Engineer: How does a small protein grip a site made of helix surface, where glycines offer no side chain to hold, and loops that mix polar and greasy groups? The target is nicotinamide-nucleotide amidohydrolase PncC from Microbulbifer, and the binder is a 69-residue minibinder.

Target: MSTDAQLAEQIEERAQALGQELEKRHWKVTTAESCTGGAIAAAITAVAGASNWFDGAVVSYANRIKRNLLSVSREDLEELGAVSEEVVRQMASGVLGLMDANIAIAVSGIAGPDGGTDEKPVGTVWIALAHSEGQEPVDIDARRFQFEGDRARVQGQTVAEALGMMLELVREHPV

Starting binder: MVEVKFNYEYIELPNGKKYKVLSGDYELPDNYFFALYIEDENGDKYRGYVKSYIKDGEYRARLLHLVKQ

Folding the sequences together gives this model.
């Protein structure tokens, strides 16, 4: 089985498992996507019955959309860049509130082939996971990844990792 | 999510707890979902997410959640 086929299978399996766990708990999931262009939401909606636990997502590709829809700080975007821990944390917390969800994943990164720097080479992706059951303050887990491969592989690995992080978190909570 | 009193200087919860508004990225009057930097009485700082709306001619606001800074 090729690496691309293994990745596609992993994405499908994780999305199916995620839906099962969310449905048991009556949780809703949302996403705020930049570099993946909506591919996480696409993986989610490929699961039959996803409308029971998924209402919508935001593809915040431009900084203006991150600011206007997700309330990401203009200062942080200007000083830290869109591919940064604080921006991806704000994307996740913003979409969590906007969509009234229990769990939100946000991704921001450099899928390539261009756009990398020495500090943030091509393949750099920040992923933030926000979780709320109505308790405050909200917990946010943000992680930096360095993915290998071309644009499609960087995007696919981001989708798989995002689904994995959500699945891990949901399973830590009793039904 | 809890309905709050919001006057651009403070957010007040039904239990009387107040957060001082430090700053925010919003634009009135059309902004109905926005985030604020706020501070509680102990000096702890948060990003607070607010949804505002008009019902029966009255401005109302709900604090959706907080993220500790």
């Amino acid at each position: 089985m090729s690496t691309d086929a293994q990745l596609a299978e992993q994405i499908e399996e994780r999305a199916q498992a995620l839906g099962q766990e969310l449905e048991k708990r009556h949780w809703k999931v949302t996403t705020a996507e930049s570099c993946t262009g909506g591919a996480i939401a696409a993986a989610i909606t490929a699961v039959a019955g996803a409308s029971n636990w998924f209402d919508g997502a935001v593809v915040s590709y431009a900084n203006r959309i991150k600011r206007n829809l997700l309330s990401v700080s203009r200062e942080d975007l200007e000083e830290l860049g869109a591919v940064s821990e604080e921006v991806v944390r704000q994307m996740a917390s913003g979409v969590l509130g906007l969509m009234d969800a229990n769990i939100a994943i946000a991704v921001s990164g450099i899928a390539g082939p261009d756009g990398g720097t020495d500090e943030k080479p091509v393949g750099t992706v920040w992923i933030a996971l926000a979780h709320s059951e109505g308790q405050e303050p909200v917990d946010i887990d943000a992680r930096r990844f360095q993915f290998e491969g071309d644009r499609a592989r960087v995007q696919g690995q981001t989708v798989a990792e995002a689904l994995g992080m959500m699945l891990e978190l949901v399973r830590e909570h009793p039904v | 999510m809890v309905e709050v009193k919001f006057n651009y200087e403070y957010i007040e919860l039904p239990n009387g707890k107040k957060y001082k508004v430090l700053s925010g990225d919003y634009e009135l009057p059309d902004n109905y979902f926005f985030a604020l930097y706020i501070e509680d009485e102990n000096g702890d700082k948060y990003r607070g997410y607010v949804k505002s709306y008009i019902k029966d001619g009255e401005y109302r606001a709900r604090l959706l959640h907080l993220v500790k800074q």

Analyst: All structures and binding effects here are computed, not measured. At the start, binder Phe33 lies against target Leu70, Gly94, Gly97 and Leu98. Binder Tyr49 hydrogen-bonds to target Ser93, and binder Arg47 to the backbone of target Ser71. The binder's sixth strand, including Leu64 through Lys68, runs from target Gly97 across to Pro137, Val138 and Ile140. This design is the first running best, and each variant is built on the running best of the moment.

Engineer: Does Phe33Tyr+Val67Leu disrupt the binder's association with the target?

Analyst: Yes, association is predicted to be severely disrupted, with no reliable pose. Tyrosine may push a hydroxyl into the nonpolar patch under binder Phe33, or leucine may fit target Ile140 less well than valine. Either could be responsible.

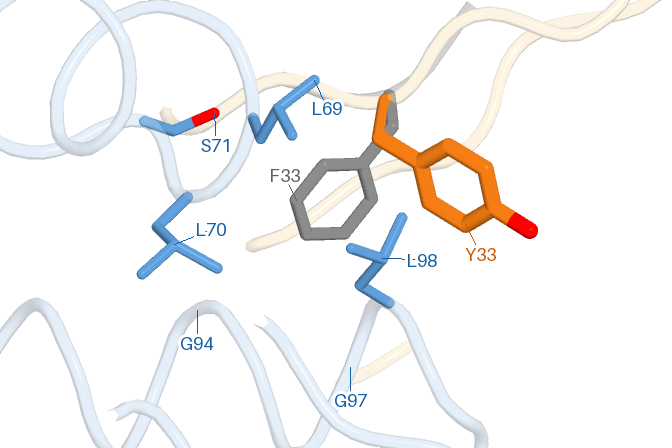
Phe33Tyr, overlaid on the earlier design's pose near target Leu70, Gly94, Gly97 and Leu98, with the old side chain gray, the new one orange and target residues blue. These views use one predicted model apiece and draw its polar contacts as dashes; some don't hold up in repeat predictions, and the text doesn't count them.

Engineer: Is the Met1His+Leu63Lys+Leu66Tyr variant predicted to bind more strongly?

Analyst: No, it appears comparable. Binder Lys63 gains a salt bridge to target Glu136, while His1 loses methionine's faint touch on target Asp100. Binder Tyr66 rests on target Glu136 instead of Pro137 and keeps the backbone hydrogen bond to Val138. The new contacts bring no net gain.

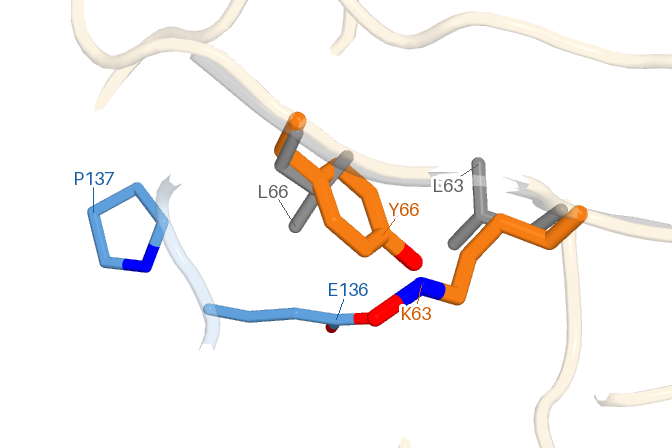
Leu66Tyr and Leu63Lys beside target Glu136 and Pro137.

Engineer: Should Asp25Asn+Arg47Glu+Lys68Gln be considered a downgrade from the running best?

Analyst: Yes, a large predicted downgrade, and the placement becomes uncertain. Binder Arg47 donates a hydrogen bond to the target Ser71 backbone and lies against Gln90. Shorter, negative glutamate cannot act as that donor, making it a plausible cause. But binder Lys68, which meets target Pro137, and the loop residue Asp25 change too.

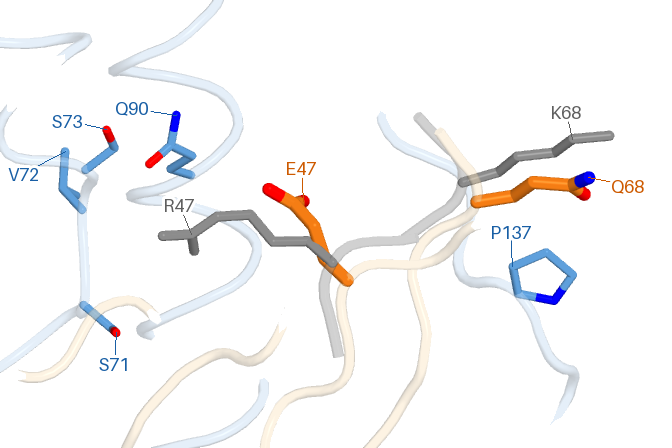
Arg47Glu and Lys68Gln with target Ser71, Gln90 and Pro137.

Engineer: Is the Leu64Lys variant a stronger binder?

Analyst: No, it is predicted to bind about as well. Lysine keeps leucine's contact with target Gly97 and adds a salt bridge to target Asp100. An exposed ion pair may barely repay the cost of shedding water. The starting design remains the running best.

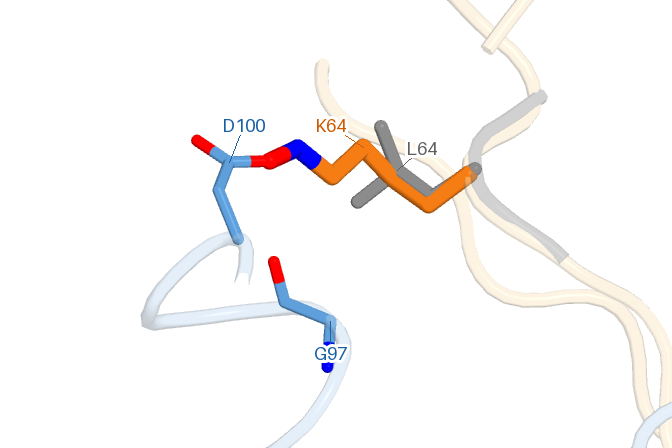
Leu64Lys next to target Gly97 and Asp100.

Engineer: Is Leu66Met+Lys68Leu a neutral change as far as binding goes?

Analyst: Yes, neutral in the prediction. Binder Met66 keeps the contacts with target Pro137 and Val138 and also reaches Glu136. Binder Leu68 meets target Pro137 as lysine does, suggesting that this contact needs no positive charge.

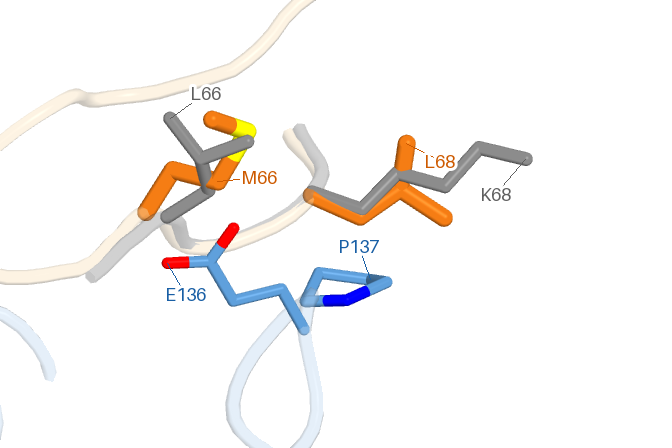
Leu66Met and Lys68Leu with target Glu136 and Pro137.

Engineer: Should I prioritize Asp25Asn+Ala35Lys+Leu66Met when choosing which binders to make?

Analyst: No, deprioritize it; predicted binding falls and the pose is unsure. Met66 is tolerated in the previous variant, which points toward the other edits. Binder Ala35 only grazes target Ser71, and a long, charged lysine may not fit there, though Asp25Asn cannot be excluded.

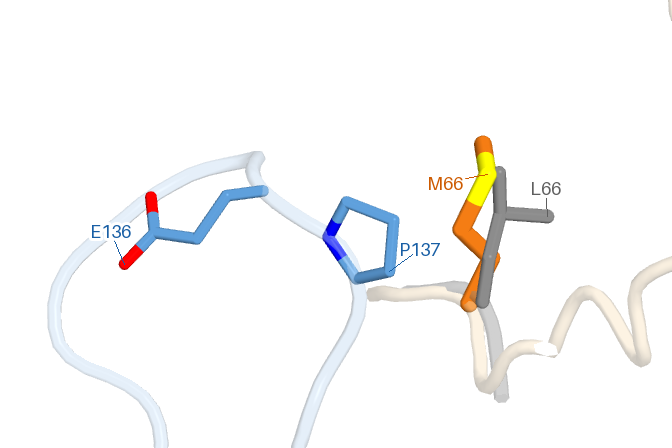
Leu66Met near target Glu136 and Pro137.

Engineer: Does Tyr37His+Leu66Ala disrupt association?

Analyst: Yes, heavily in the model, which finds no dependable pose. Alanine removes most of the side chain that binder Leu66 lays on target Pro137. Histidine changes a ring that brushes target Ser73, Asp76 and Gln90. Lost packing is a reasonable guess, but the two effects are not separated.

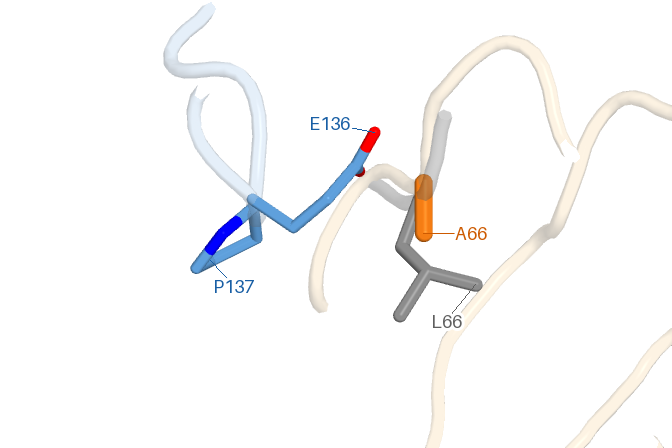
Leu66Ala near target Glu136 and Pro137.

Engineer: Is the Tyr8Glu variant predicted to bind more strongly?

Analyst: Yes, it appears to, and it becomes the running best. Neither residue at this binder loop position holds a lasting contact with the target. Binder Met1 now settles against target Asp100, so the benefit may be indirect; the contacts do not really explain it.

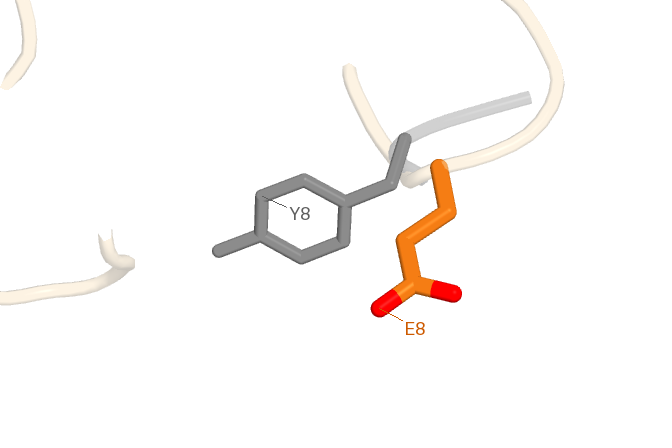
Tyr8Glu, with no target residue close enough to draw.

Engineer: Would Phe34Leu+Ala35Gly count as a downgrade?

Analyst: Yes, a steep predicted downgrade, without a trustworthy pose. In the running best, binder Phe34 skims target Ser71, and Ala35 makes a backbone hydrogen bond to it. Glycine retains the backbone groups but may loosen the strand, and losing the phenyl ring could disturb the binder's own packing.

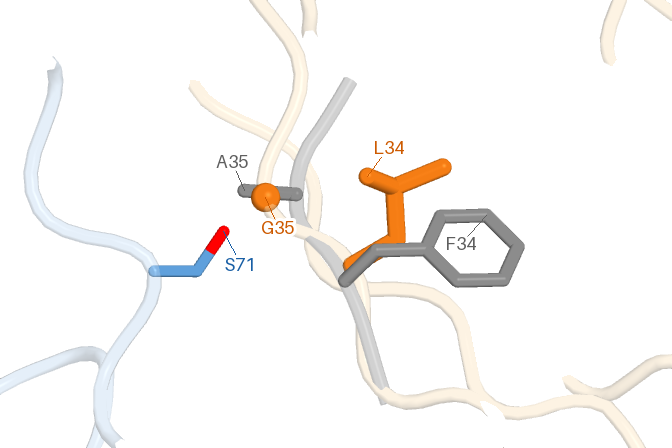
Ala35Gly and Phe34Leu beside target Ser71.

Engineer: Is the Leu66Phe variant a stronger binder?

Analyst: No, it is predicted to be much weaker, and its position is unresolved. Binder Leu66 pairs its backbone with target Val138, and a rigid ring might upset that pairing. Size alone is a poor explanation, since tyrosine is tolerated here in an earlier combination.

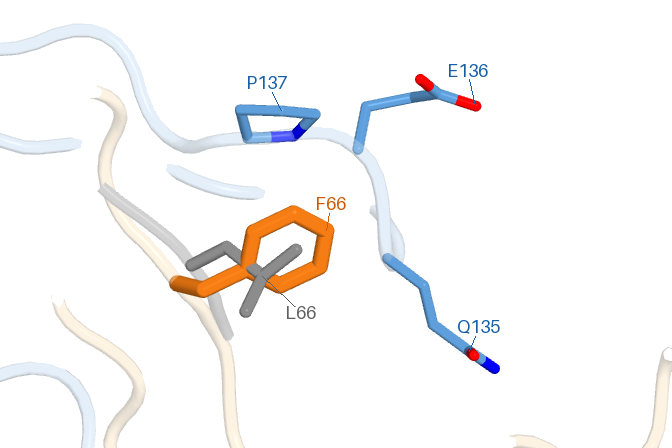
Leu66Phe near target Gln135, Glu136 and Pro137.

Engineer: Is Lys5Glu+Leu36Ala neutral for binding?

Analyst: No, it is predicted to be beneficial, and both edits join Tyr8Glu in the running best. Neither position, in the binder's first and fourth strands, contacts the target steadily before or after. Binder Asp25 gains a hydrogen bond to the target Arg74 backbone, while Met1 leaves target Asp100. That suggests a small shift in seating, attributable to neither edit alone.

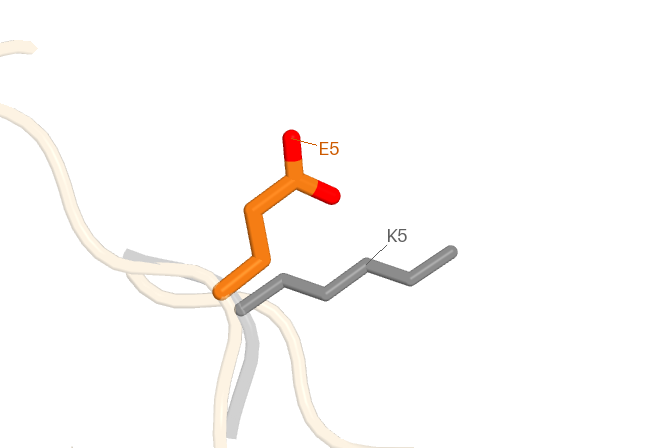
Lys5Glu, with no target residue within drawing range.

Engineer: Should I prioritize Leu66Phe on this updated background?

Analyst: No, deprioritize it; predicted binding falls sharply. Leucine holds the backbone bond to target Val138, whereas phenylalanine again yields no credible pose. The edits at binder positions 5 and 36 evidently do not accommodate the ring.

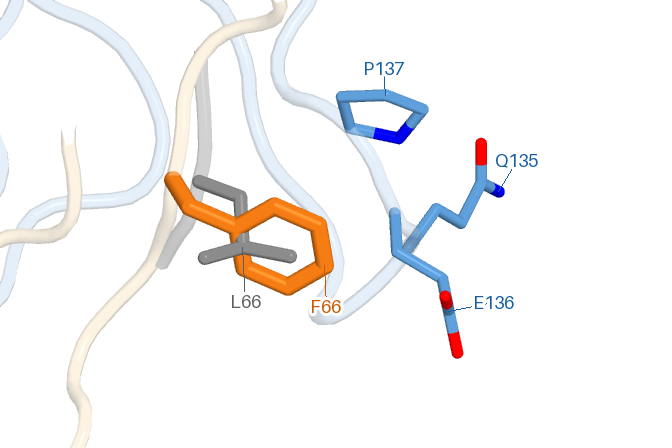
Leu66Phe on the updated background, with target Gln135, Glu136 and Pro137.

Engineer: Does Leu64Lys+Leu66Phe disrupt association?

Analyst: Yes, the predicted disruption is large, although the local contacts look attractive. Binder Lys64 adds a hydrogen bond to the target Gly97 backbone and a salt bridge to Asp100. Binder Phe66 covers target Glu136 and Pro137 and keeps the Val138 bond. Elsewhere, however, binder Asp25, Phe33 and Ala35 lose their contacts with target Arg74, Leu70 and Ser71, respectively. Gains on one side may come at the other's expense.

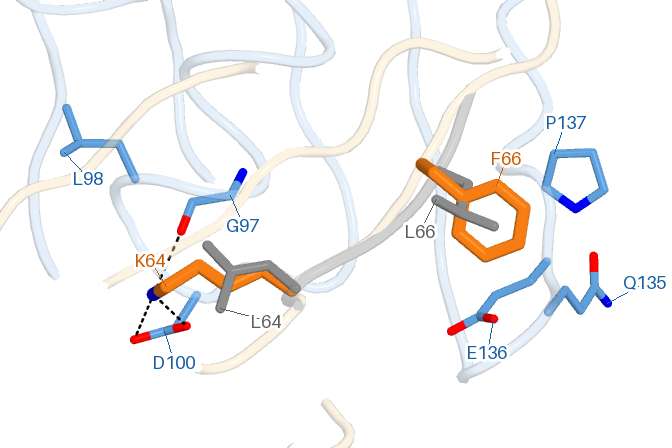
Leu66Phe and Leu64Lys with target Gly97, Asp100, Glu136 and Pro137.

Engineer: Is the Ile11Leu+Leu64Lys variant predicted to bind more strongly?

Analyst: Yes, it appears stronger, and both edits carry forward. Binder position 11, in the second strand, stays clear of the target. Lys64 keeps the contact with target Gly97 and pairs with Asp100. Binder Lys51 also reaches target Asp100, lies against Leu98 and hydrogen-bonds to its backbone, while Phe33 slips off target Leu70. Leu64Lys alone is neutral on the starting design, so the gain may depend on Leu11 or the intervening edits.

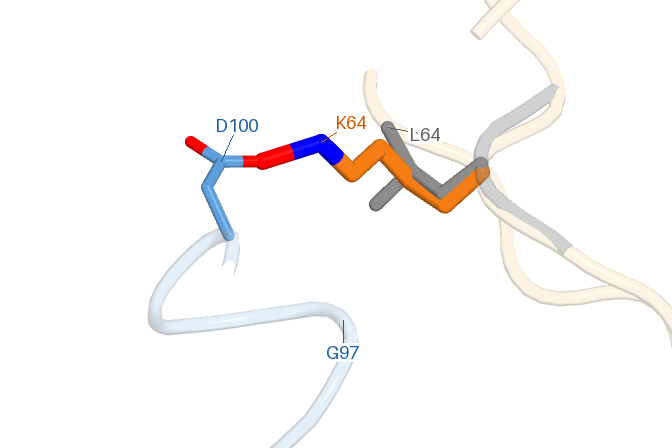
Leu64Lys beside target Gly97 and Asp100.

Engineer: Should Ala35Ile+His65Lys be considered a downgrade?

Analyst: Yes, a major predicted downgrade, with the pose in doubt. Binder His65 hydrogen-bonds to the target Ser93 backbone and nestles against Leu96 and Val138, a partly greasy spot that may suit a charged lysine poorly. Branched isoleucine could also crowd target Ser71, to which binder Ala35 bonds.

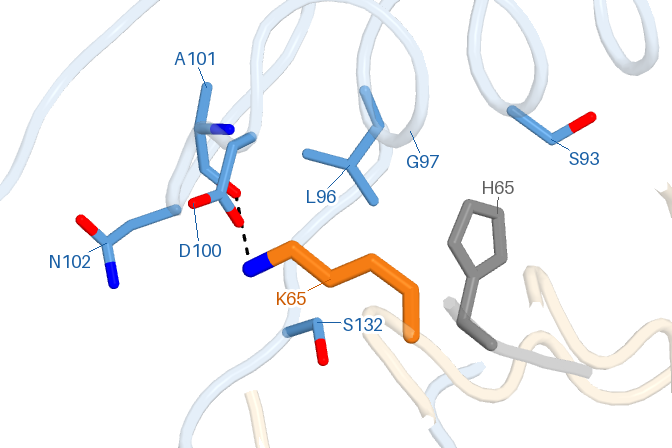
His65Lys near target Ser93, Leu96, Gly97 and Asp100.

Engineer: Is the Pro29Arg+His65Asn+Leu66Phe variant a stronger binder?

Analyst: Yes, it is predicted to be stronger, and it becomes the running best. Binder Asn65 preserves the Ser93 backbone bond and Val138 contact on the target but releases Leu96. Binder Phe66 spreads over target Gln135, Glu136 and Pro137, keeping the Val138 backbone bond, and Lys64 gains a hydrogen bond to the target Gly97 backbone. Binder Asp25, Ala35 and Lys51 lose their hydrogen bonds to the target. Perhaps the smaller asparagine lets the strand settle so that the ring fits. Yet Arg29, in a binder loop without lasting target contact, arrives too, and the background has changed since Phe66 last appeared.

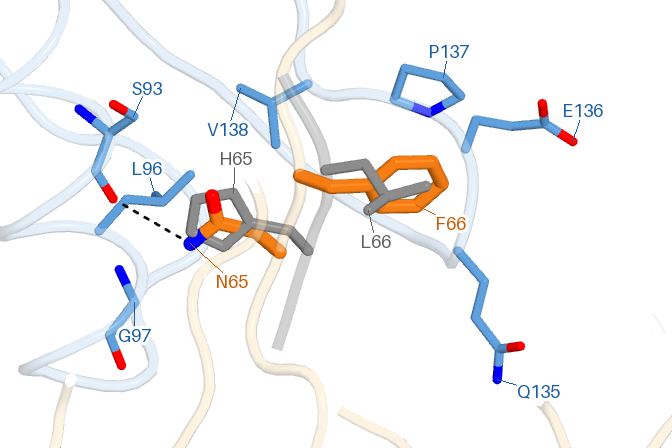
His65Asn and Leu66Phe with target Ser93, Gln135, Glu136, Pro137 and Val138.

Engineer: Is Ala35Asp+Tyr37Ala a neutral change?

Analyst: No, it is predicted to be highly detrimental, leaving no convincing pose. Binder Ala35 only brushes target Ser71, and Tyr37 lightly meets target Ser73 and Gln90. Aspartate may bring charge into a tight spot, or removing the ring may weaken the binder's own packing. Such faint contacts do not settle it.

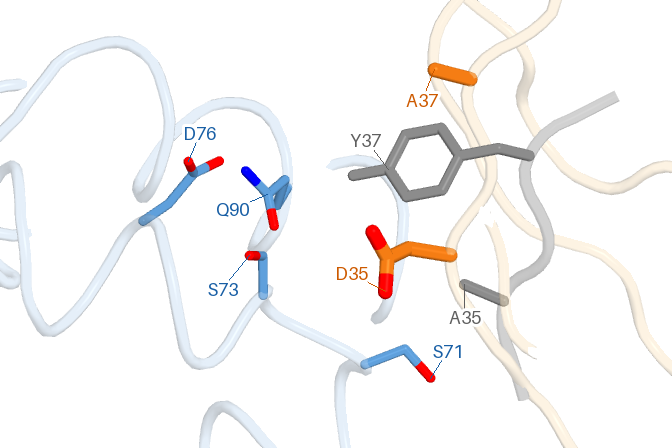
Ala35Asp and Tyr37Ala near target Ser71, Ser73, Asp76 and Gln90.

Engineer: Which design is best overall?

Analyst: The one carrying Lys5Glu+Tyr8Glu+Ile11Leu+Pro29Arg+Leu36Ala+Leu64Lys+His65Asn+Leu66Phe. It is predicted to bind far better than the start, with a confidently modelled interface.

Final binder: MVEVEFNEEYLELPNGKKYKVLSGDYELRDNYFFAAYIEDENGDKYRGYVKSYIKDGEYRARLKNFVKQ

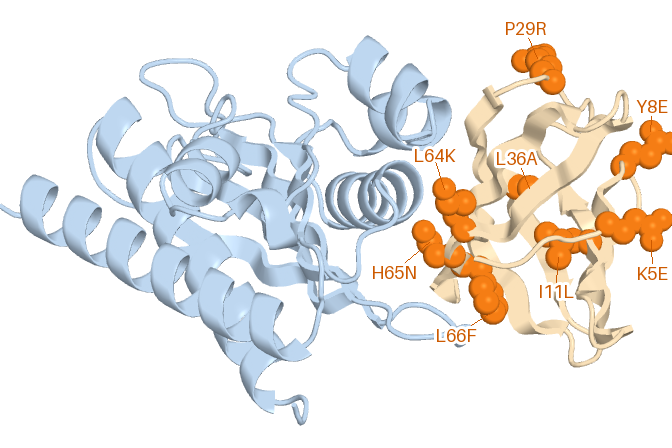
The whole final complex, with the target pale blue, the binder pale orange and side chains that differ from the start as orange spheres.

Engineer: What does this target want from a binder?

Analyst: The predictions favor keeping aromatic rings over the helix glycines: binder Phe33 on target Gly94, Gly97 and Leu98, and binder Tyr49 on target Gly94, with a hydrogen bond to Ser93. They favor a long donor, binder Arg47, for the target Ser71 backbone. None of these is tested alone.

Along the sixth strand, the favored pattern is Lys64 for target Gly97 and Asp100, a compact neutral donor at 65 for the target Ser93 backbone, and Val67 against target Ile140. Binder position 66 pairs its backbone with target Val138 and suits a sizeable, largely nonpolar side chain over the target's loop, where binder Tyr46 also meets Pro137. Phenylalanine at 66 is favored only in the background containing Asn65 and Arg29.

The predictions argue against replacing binder Ala35 or Tyr37, and against Tyr33, Glu47, Lys65, Ala66 or Leu67, though all that evidence comes from combined edits. An extra salt bridge does not by itself ensure better predicted binding, while positions away from the interface can improve it, so each edit needs judging in the design that will carry it.